Mutating a nanobody against the sporulation protein YabP

The target is YabP from Eubacteriales, possibly one domain of the full protein: MEDRIMKNHKISLFNRGSGSISGVREVISFDLNEIILDTEQGLLMIHGEDLHVTRLTVEKGEVEIEGVVDSFVYSDSGPGKGEKGGIMRRLFR

The starting binder is a nanobody of 125 residues: QVQLVESGGGVVQPGRSLRLSCAASGSISGIIQMGWYRQAPGKQRELVASISNSGRYTNYADSVKGRFTISRDNSKNTMYLQMNSLKPEDTAVYYCYANQLPILDGPVLEPYRYWGQGTQVTVSS

Backbone model:
Amino acid sequence: MEDRIMKNHKISLFNRGSGSISGVREVISFDLNEIILDTEQGLLMIHGEDLHVTRLTVEKGEVEIEGVVDSFVYSDSGPGKGEKGGIMRRLFR
Amino acid sequence: QVQLVESGGGVVQPGRSLRLSCAASGSISGIIQMGWYRQAPGKQRELVASISNSGRYTNYADSVKGRFTISRDNSKNTMYLQMNSLKPEDTAVYYCYANQLPILDGPVLEPYRYWGQGTQVTVSS
């Protein structure tokens, strides 16, 4: 039996400035230039300018962001790997 | 506000082990990351290890990789650092930290960082 429920992961982006992300398991880090989320589909790195979180609904796994979005990049540095020191060091500062 | 209390420091011989604990209390909802820094006399504070709130993601300084293990028990709101094969170079004050994404009625502009008061680890012959 599964002891957790998988949720759909979606990204909606309006005018490169308002974003909604679902299927989020946890927020790893954020600053004005980078938001890093653990999602049902992997580690998601959001790059941009003046980024900030406008809404977080932990129970629903939903995050809303604002700013100027440059990119959404998924990383193969999955859970339990921890061995990519340079990348993980950047994530944990 | 989040309060962090370290424990488990002490004086040990090279090659021995210590286990540090960092207990979090207060308004702990929204902690997204915890970890350890250390500061030896006359040196800058340096990152030792960090862990995400779920425990799924960890990071270690190269100097401690393979010898130290970070973990957490969310039922006790406590983070641990198991330090094996200690060397004199590990001598420092160890500080735990926590980054918090506060619960909001509005935009989250940046995470808050909290620090413990530190615990001394001394490794000498």

The site centers on the target's strands, at Glu26 to Phe30, Asp38, Leu43 and His52 to Leu56. Initially, the binder's CDR2 loop lies against target Glu26, Ile28, Asp38 and Leu43, and also reaches Pro79, Met88 and Phe92 toward the target's C-terminus. CDR1 touches target Val27 and Phe92, while CDR3 covers target Phe30, His52, Val53 and Leu56.

Every structure and outcome described here is a computational prediction, not a measurement. Numbering is sequential along each chain and follows no antibody scheme. All mutations are in the binder, and each variant is compared with the working design, the best one so far.

The first variant, Arg56→Trp/Pro111→Phe, comes out behind in the prediction. In CDR2, Arg56 forms a salt bridge with target Asp38 and rests on Pro79, while Pro111 in CDR3 lies against target Phe30. The variant has no reliable pose, so its contacts cannot be read. Either aromatic ring might be too bulky, but the two effects cannot be separated.

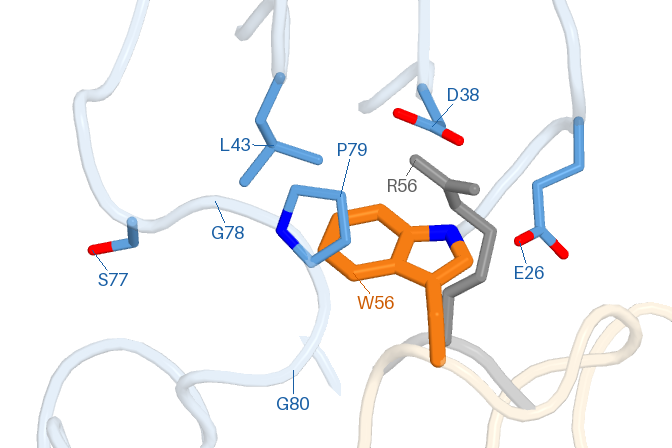
Arg56→Trp, laid onto the earlier pose near target Glu26, Asp38 and Pro79, with the old side chain gray, the new one orange and target residues blue. In every panel, a dashed line is a polar contact in that particular model; the discussion ignores those that don't recur across predictions.

With Ser52→Leu in CDR2, the modelled interface deteriorates. The serine hydrogen-bonds to target Glu26 and touches Phe92, whereas the leucine variant cannot be placed with confidence. Leucine has no hydroxyl to offer a carboxylate and needs more room, which suggests that this position suits a small polar residue.

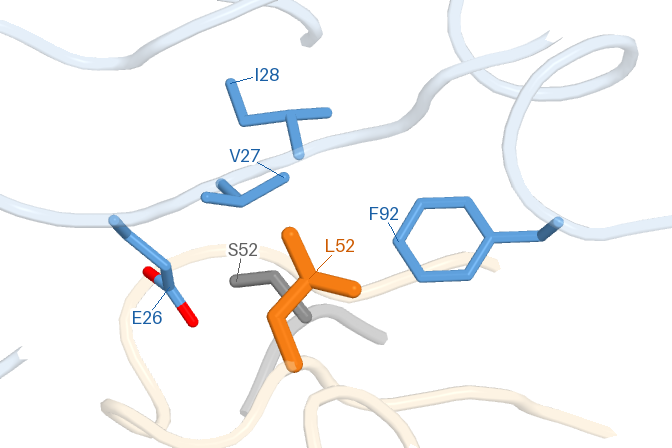
Ser52→Leu with target Glu26, Val27, Ile28 and Phe92.

Pro107→Leu in CDR3 is computed to be favorable. The proline sits against target His52, but the pose shifts and the leucine only grazes target Thr54 and Arg55. Binder Ile32 gains target Leu91, and binder Gln33 gains target Met88 and a hydrogen bond to the Arg89 backbone. Binder Gln33, Ser50 and Ser52 all leave target Phe92. Since the leucine touches so little, the benefit may come from freeing the loop of proline's rigid ring. This variant becomes the working design.

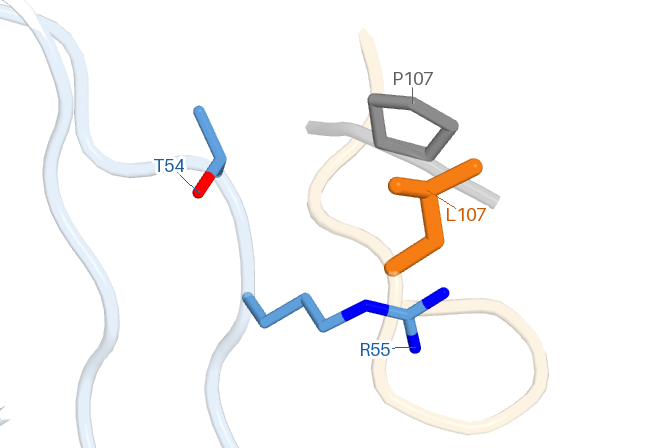
Pro107→Leu beside target Thr54 and Arg55, with the old binder laid onto the new pose.

Tyr112→Arg, also in CDR3, leaves the prediction essentially unchanged and is not kept. The tyrosine only brushes target Phe92, and the arginine finds no lasting partner. The new contacts of binder Ile32 and Gln33 with target Leu91, Met88 and Arg89 disappear at no evident cost, so they probably contribute little.

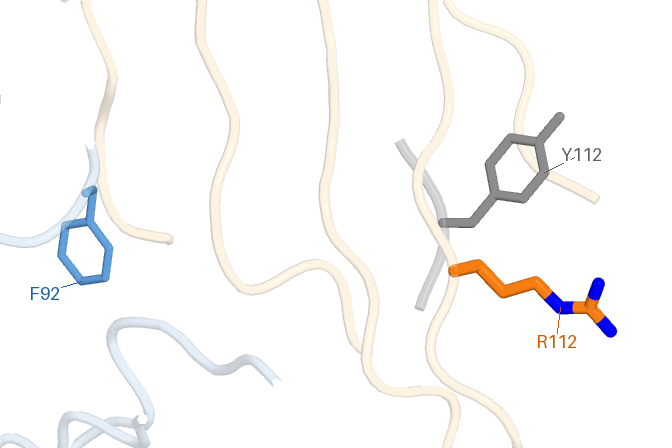
Tyr112→Arg with target Phe92.

Gly106→Arg is disfavored by the calculation. In the working design, this CDR3 glycine makes a backbone-to-backbone hydrogen bond with target Leu56. The arginine loses that bond and brings a positive charge close to target Arg55. The pose shifts, returning binder Gln33 and Ser50 to target Phe92. Charge repulsion is a plausible cause, as is the loss of a backbone shape that glycine adopts easily.

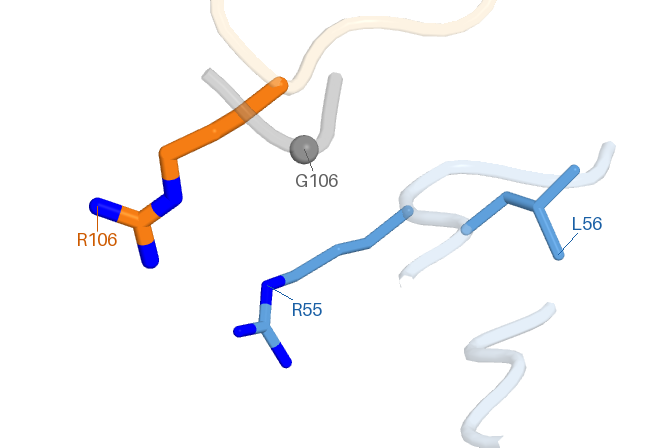
Gly106→Arg with target Arg55 and Leu56.

The CDR3 pair Val108→Gln/Pro111→Leu is expected to hurt. Val108 lies along the target strand from Val53 to Leu56, its backbone hydrogen-bonded to that of Thr54. In the shifted pose, the glutamine contacts only target His52, and binder Leu109 pairs with target Val53. Leu111 retains the proline's contact with target Phe30 but not with Phe92. Valine's branched side chain suits extended backbones, so its loss may disturb the strand pairing, although either mutation could be responsible.

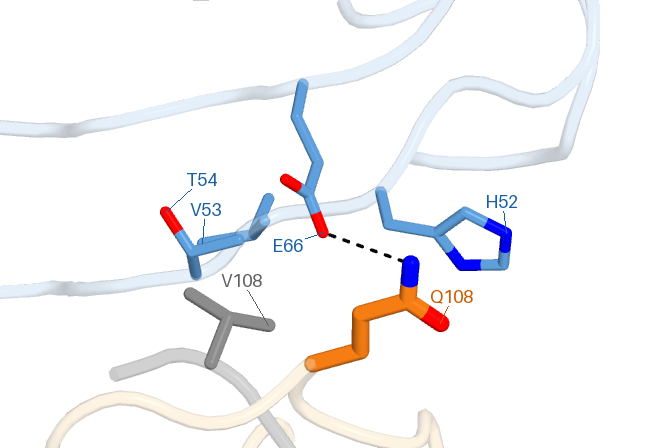
Val108→Gln near target His52, Val53 and Thr54, with the old binder laid onto the new pose.

For Asp105→Pro/Tyr112→Phe, both in CDR3, the computed result is unfavorable. The backbone hydrogen bond from Asp105 to target Arg55 is lost, as is the light touch of Tyr112 on target Phe92, and neither replacement holds a contact. The pose shifts, with binder Tyr37 now bonding to the backbone of target Arg93. Position 112 has already tolerated arginine, so a proline that constrains the loop is the likelier cause, though it is not tested alone.

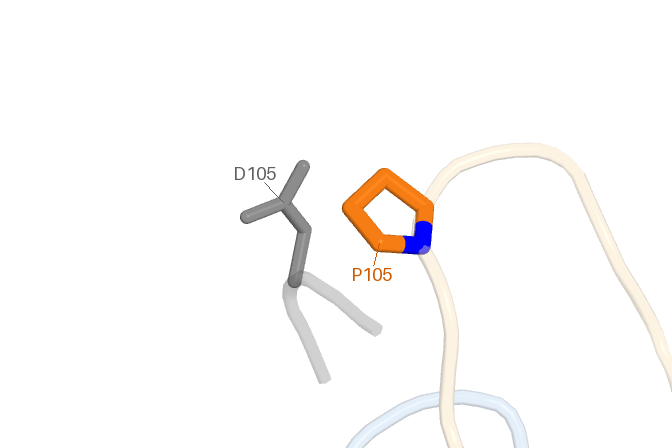
Asp105→Pro, with the old binder laid onto the new pose and no target residue close enough to be drawn.

With Thr58→His/Pro111→Asn, the modelled interface improves greatly. Position 58 in CDR2 trades a faint contact with target Met88 for equally faint ones with Gly82 and Glu83. In CDR3, Pro111 touches target Phe30 and Phe92, whereas Asn111 packs against target Phe30, His52 and Val53 and hydrogen-bonds to the Val53 backbone. An amide can satisfy exposed backbone groups on a strand, which proline's side chain cannot do.

The pose shifts too. Binder Asn99 bonds to the backbone of target Phe30, and binder Ile32 and Gln33 reach target Ser29 while giving up Leu91 and Arg89. The contacts point toward the asparagine, but this variant alone cannot assign the credit. Both mutations enter the working design.

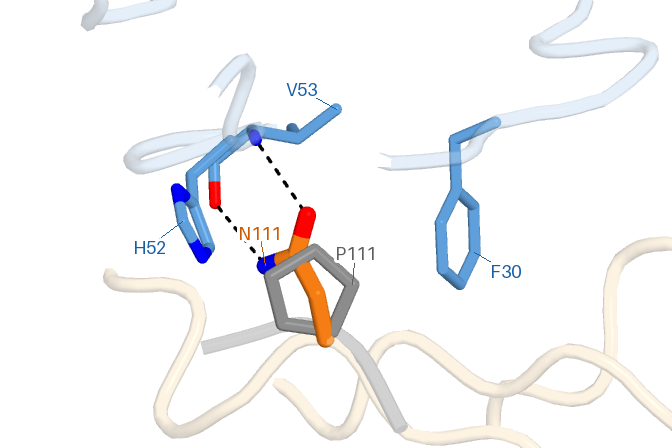
Pro111→Asn with target Phe30, His52 and Val53, with the old binder laid onto the new pose.

Tyr57→Ile/Val108→Glu comes out far behind in the prediction. Tyr57 in CDR2 packs against target Ile28, Asp38, Leu43 and Pro79 and hydrogen-bonds to Asp38, while Val108 holds CDR3 along target Val53 to Leu56. No dependable pose emerges for the variant. Altering both contact patches together may leave too little to position the binder.

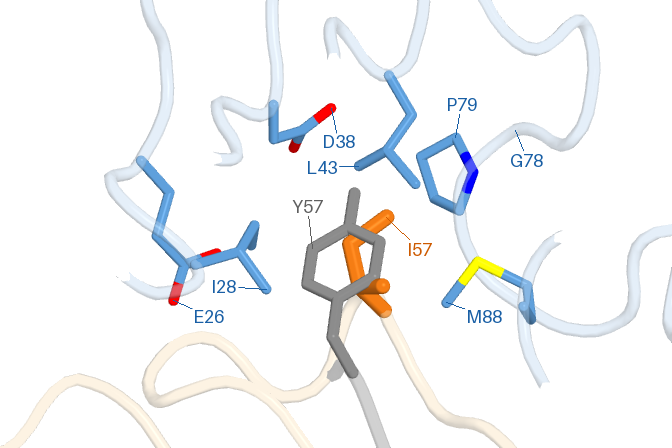
Tyr57→Ile with target Ile28, Asp38, Leu43 and Pro79.

Tyr57→Trp is computed to be about neutral, and the tyrosine stays. Tryptophan preserves the same packing and the hydrogen bond to target Asp38, and adds a contact with target Gly78. Both side chains combine an aromatic surface with a hydrogen-bond donor, which probably explains why one can stand in for the other.

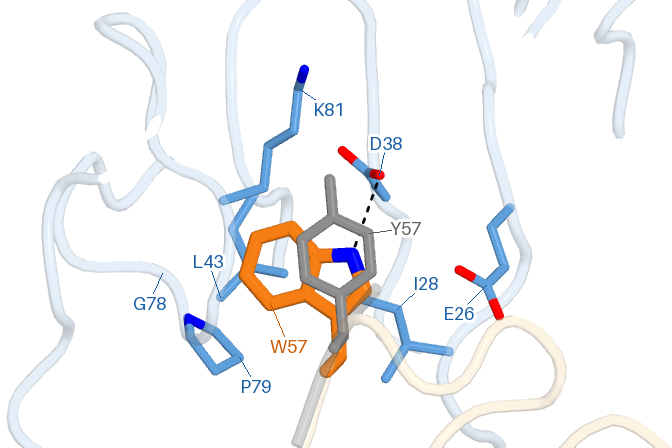
Tyr57→Trp with target Ile28, Asp38, Leu43, Gly78 and Pro79.

Arg56→Ser makes little difference to the modelled interface and is not adopted. By now the arginine forms salt bridges with target Glu26 and Asp38, but it also lies near the positive target Arg25. Serine makes no steady contact, and binder framework residue Leu47 picks up target Phe92. The arginine's attractions may be offset by repulsion and by the cost of shedding water, so a salt bridge need not bring a net gain.

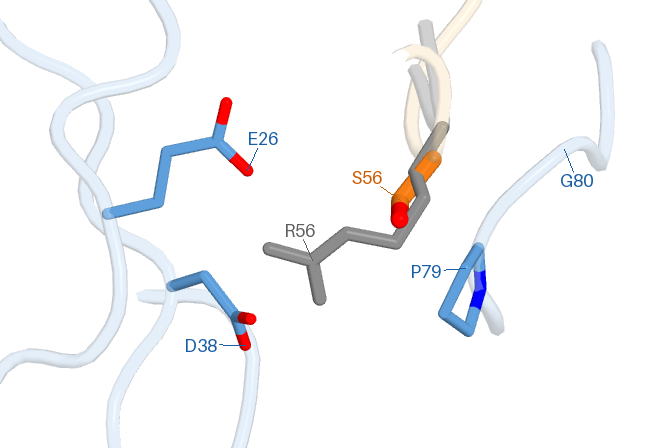
Arg56→Ser with target Glu26, Asp38 and Pro79.

Arg56→Glu/Asp105→His is strongly disfavored by the calculation. Glu56 touches target Lys81, but it puts a negative charge beside target Glu26 and Asp38, where the salt bridges were. His105 loses the backbone hydrogen bond to target Arg55 and merely skims that residue. Since serine is tolerated at 56, repulsion is a better explanation than the missing salt bridges, and the histidine may add to the damage.

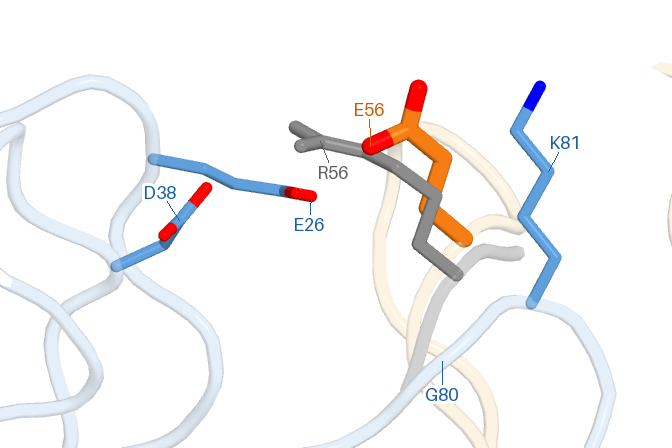
Arg56→Glu with target Glu26, Asp38 and Lys81.

Arg113→Lys in CDR3 is expected to help. The arginine makes only glancing contact with target Phe30, the lysine has no persistent partner, and binder Ile32 loses target Ser29. These contacts do not explain the gain. The lysine joins the working design.

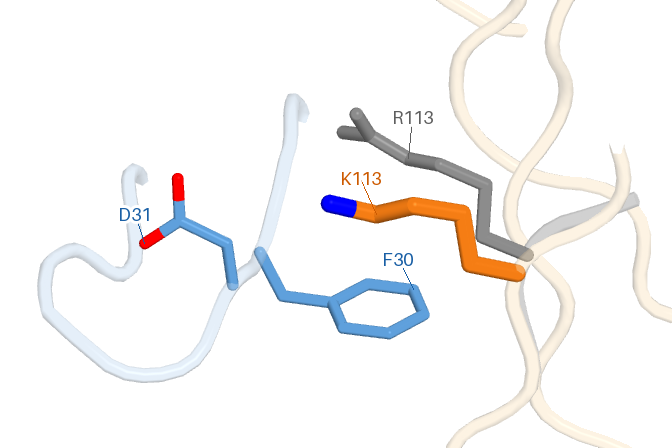
Arg113→Lys with target Phe30 and Asp31.

With Leu101→Ser in CDR3, the modelled interface deteriorates sharply. The leucine packs against target Phe30 and Val53, and without it the prediction yields no trustworthy pose. A small polar serine cannot cover these nonpolar side chains, so Leu101 appears to be a hydrophobic anchor.

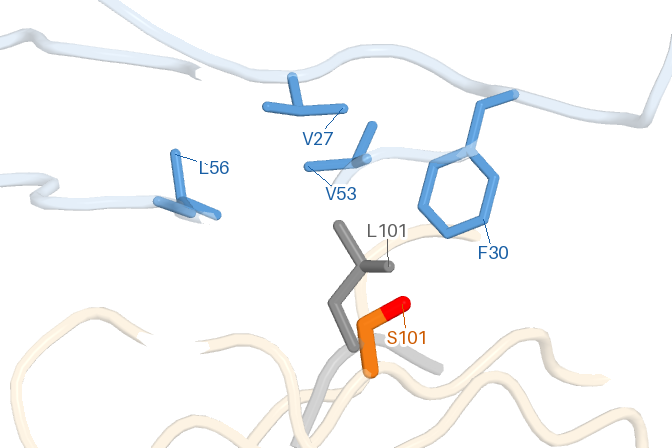
Leu101→Ser with target Val27, Phe30, Val53 and Leu56.

His58→Thr, a return to the original CDR2 residue, comes out level in the prediction, and the histidine remains. Histidine has no stable target contact here, and threonine scarcely reaches target Glu83. This reversal separates the earlier pair: position 58 matters little, so the large gain most likely belongs to Pro111→Asn.

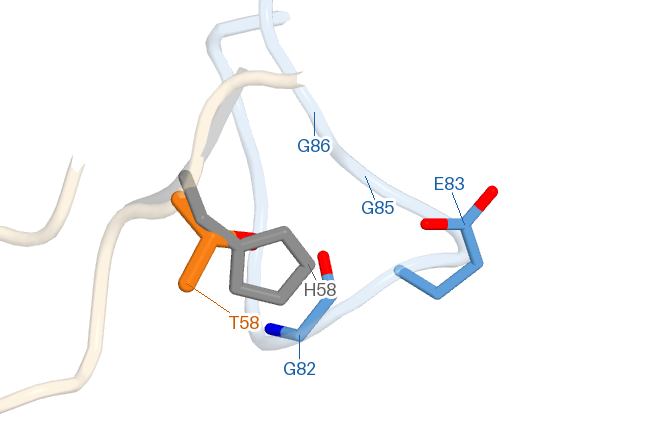
His58→Thr with target Gly82, Glu83, Gly85 and Gly86.

Gln100→Tyr in CDR3 is computed to be unfavorable. Both residues only just touch target Phe30, so the ring adds no real packing. Meanwhile, binder Asn53 in CDR2 loses its backbone hydrogen bond to target Glu26. The effect may be indirect, since the local contacts do not account for it.

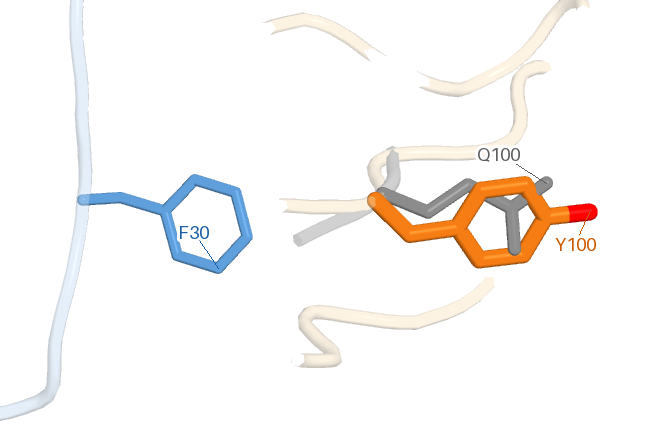
Gln100→Tyr with target Phe30.

Tyr57→Ile, now on its own, comes out behind in the prediction. Isoleucine still packs against target Ile28 and Leu43 and adds Pro79, while binder Leu101 gains target Val27. However, both the packing and the hydrogen bond with target Asp38 are gone. Together with the tryptophan result, this suggests that nonpolar contact alone is not enough at 57. The penalty is milder than for Tyr57→Ile/Val108→Glu, so the glutamate probably contributed there, although the two backgrounds differ at position 113.

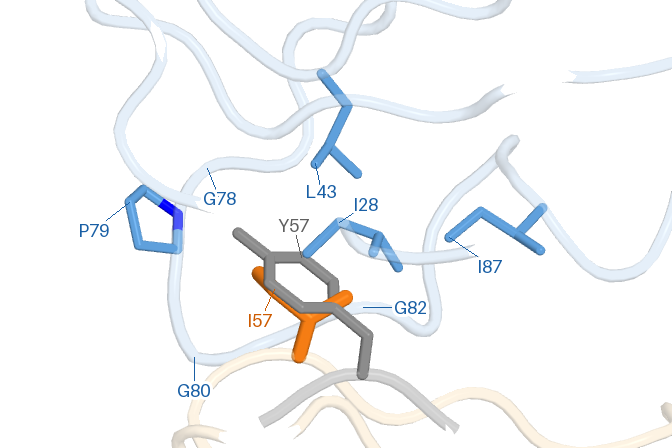
Tyr57→Ile with target Ile28, Leu43 and Pro79.

The best design overall carries Thr58→His/Pro107→Leu/Pro111→Asn/Arg113→Lys. It comes out far ahead of the start in the prediction, and its interface is modelled with confidence.

Its sequence is: QVQLVESGGGVVQPGRSLRLSCAASGSISGIIQMGWYRQAPGKQRELVASISNSGRYHNYADSVKGRFTISRDNSKNTMYLQMNSLKPEDTAVYYCYANQLPILDGLVLENYKYWGQGTQVTVSS

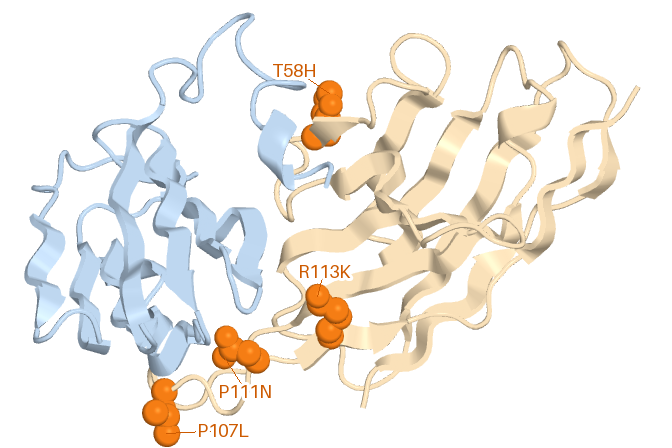
The final complex, with the target pale blue, the binder pale orange and the side chains that differ from the start as orange spheres.

The predictions favor a binder that holds two patches of YabP. At the acidic patch, they favor small hydroxyl side chains facing target Glu26, as binder Ser52 and Ser54 provide, though only Ser52 is tested. Binder position 57 does best with an aromatic hydrogen-bond donor, tyrosine or tryptophan, that covers target Ile28 and Leu43 while bonding to Asp38. Position 56 accepts arginine or serine.

At the second patch, around target Phe30 and His52 to Leu56, they favor a hydrophobic leucine at binder position 101 and an asparagine at 111 that bonds to the target backbone. Binder Asp105, Gly106 and Val108 supply backbone hydrogen bonds and are best retained, although 105 and 108 are only changed in pairs. Leucine at 107 and lysine at 113 are preferred for reasons that direct contacts leave unclear, while positions 58 and 112 appear tolerant.

The calculations advise against leucine at binder position 52, isoleucine at 57, tyrosine at 100 and serine at 101. They also suggest keeping negative charge away from target Glu26 and Asp38, keeping positive charge away from target Arg55, and avoiding mutations that pull CDR3 off the target strand.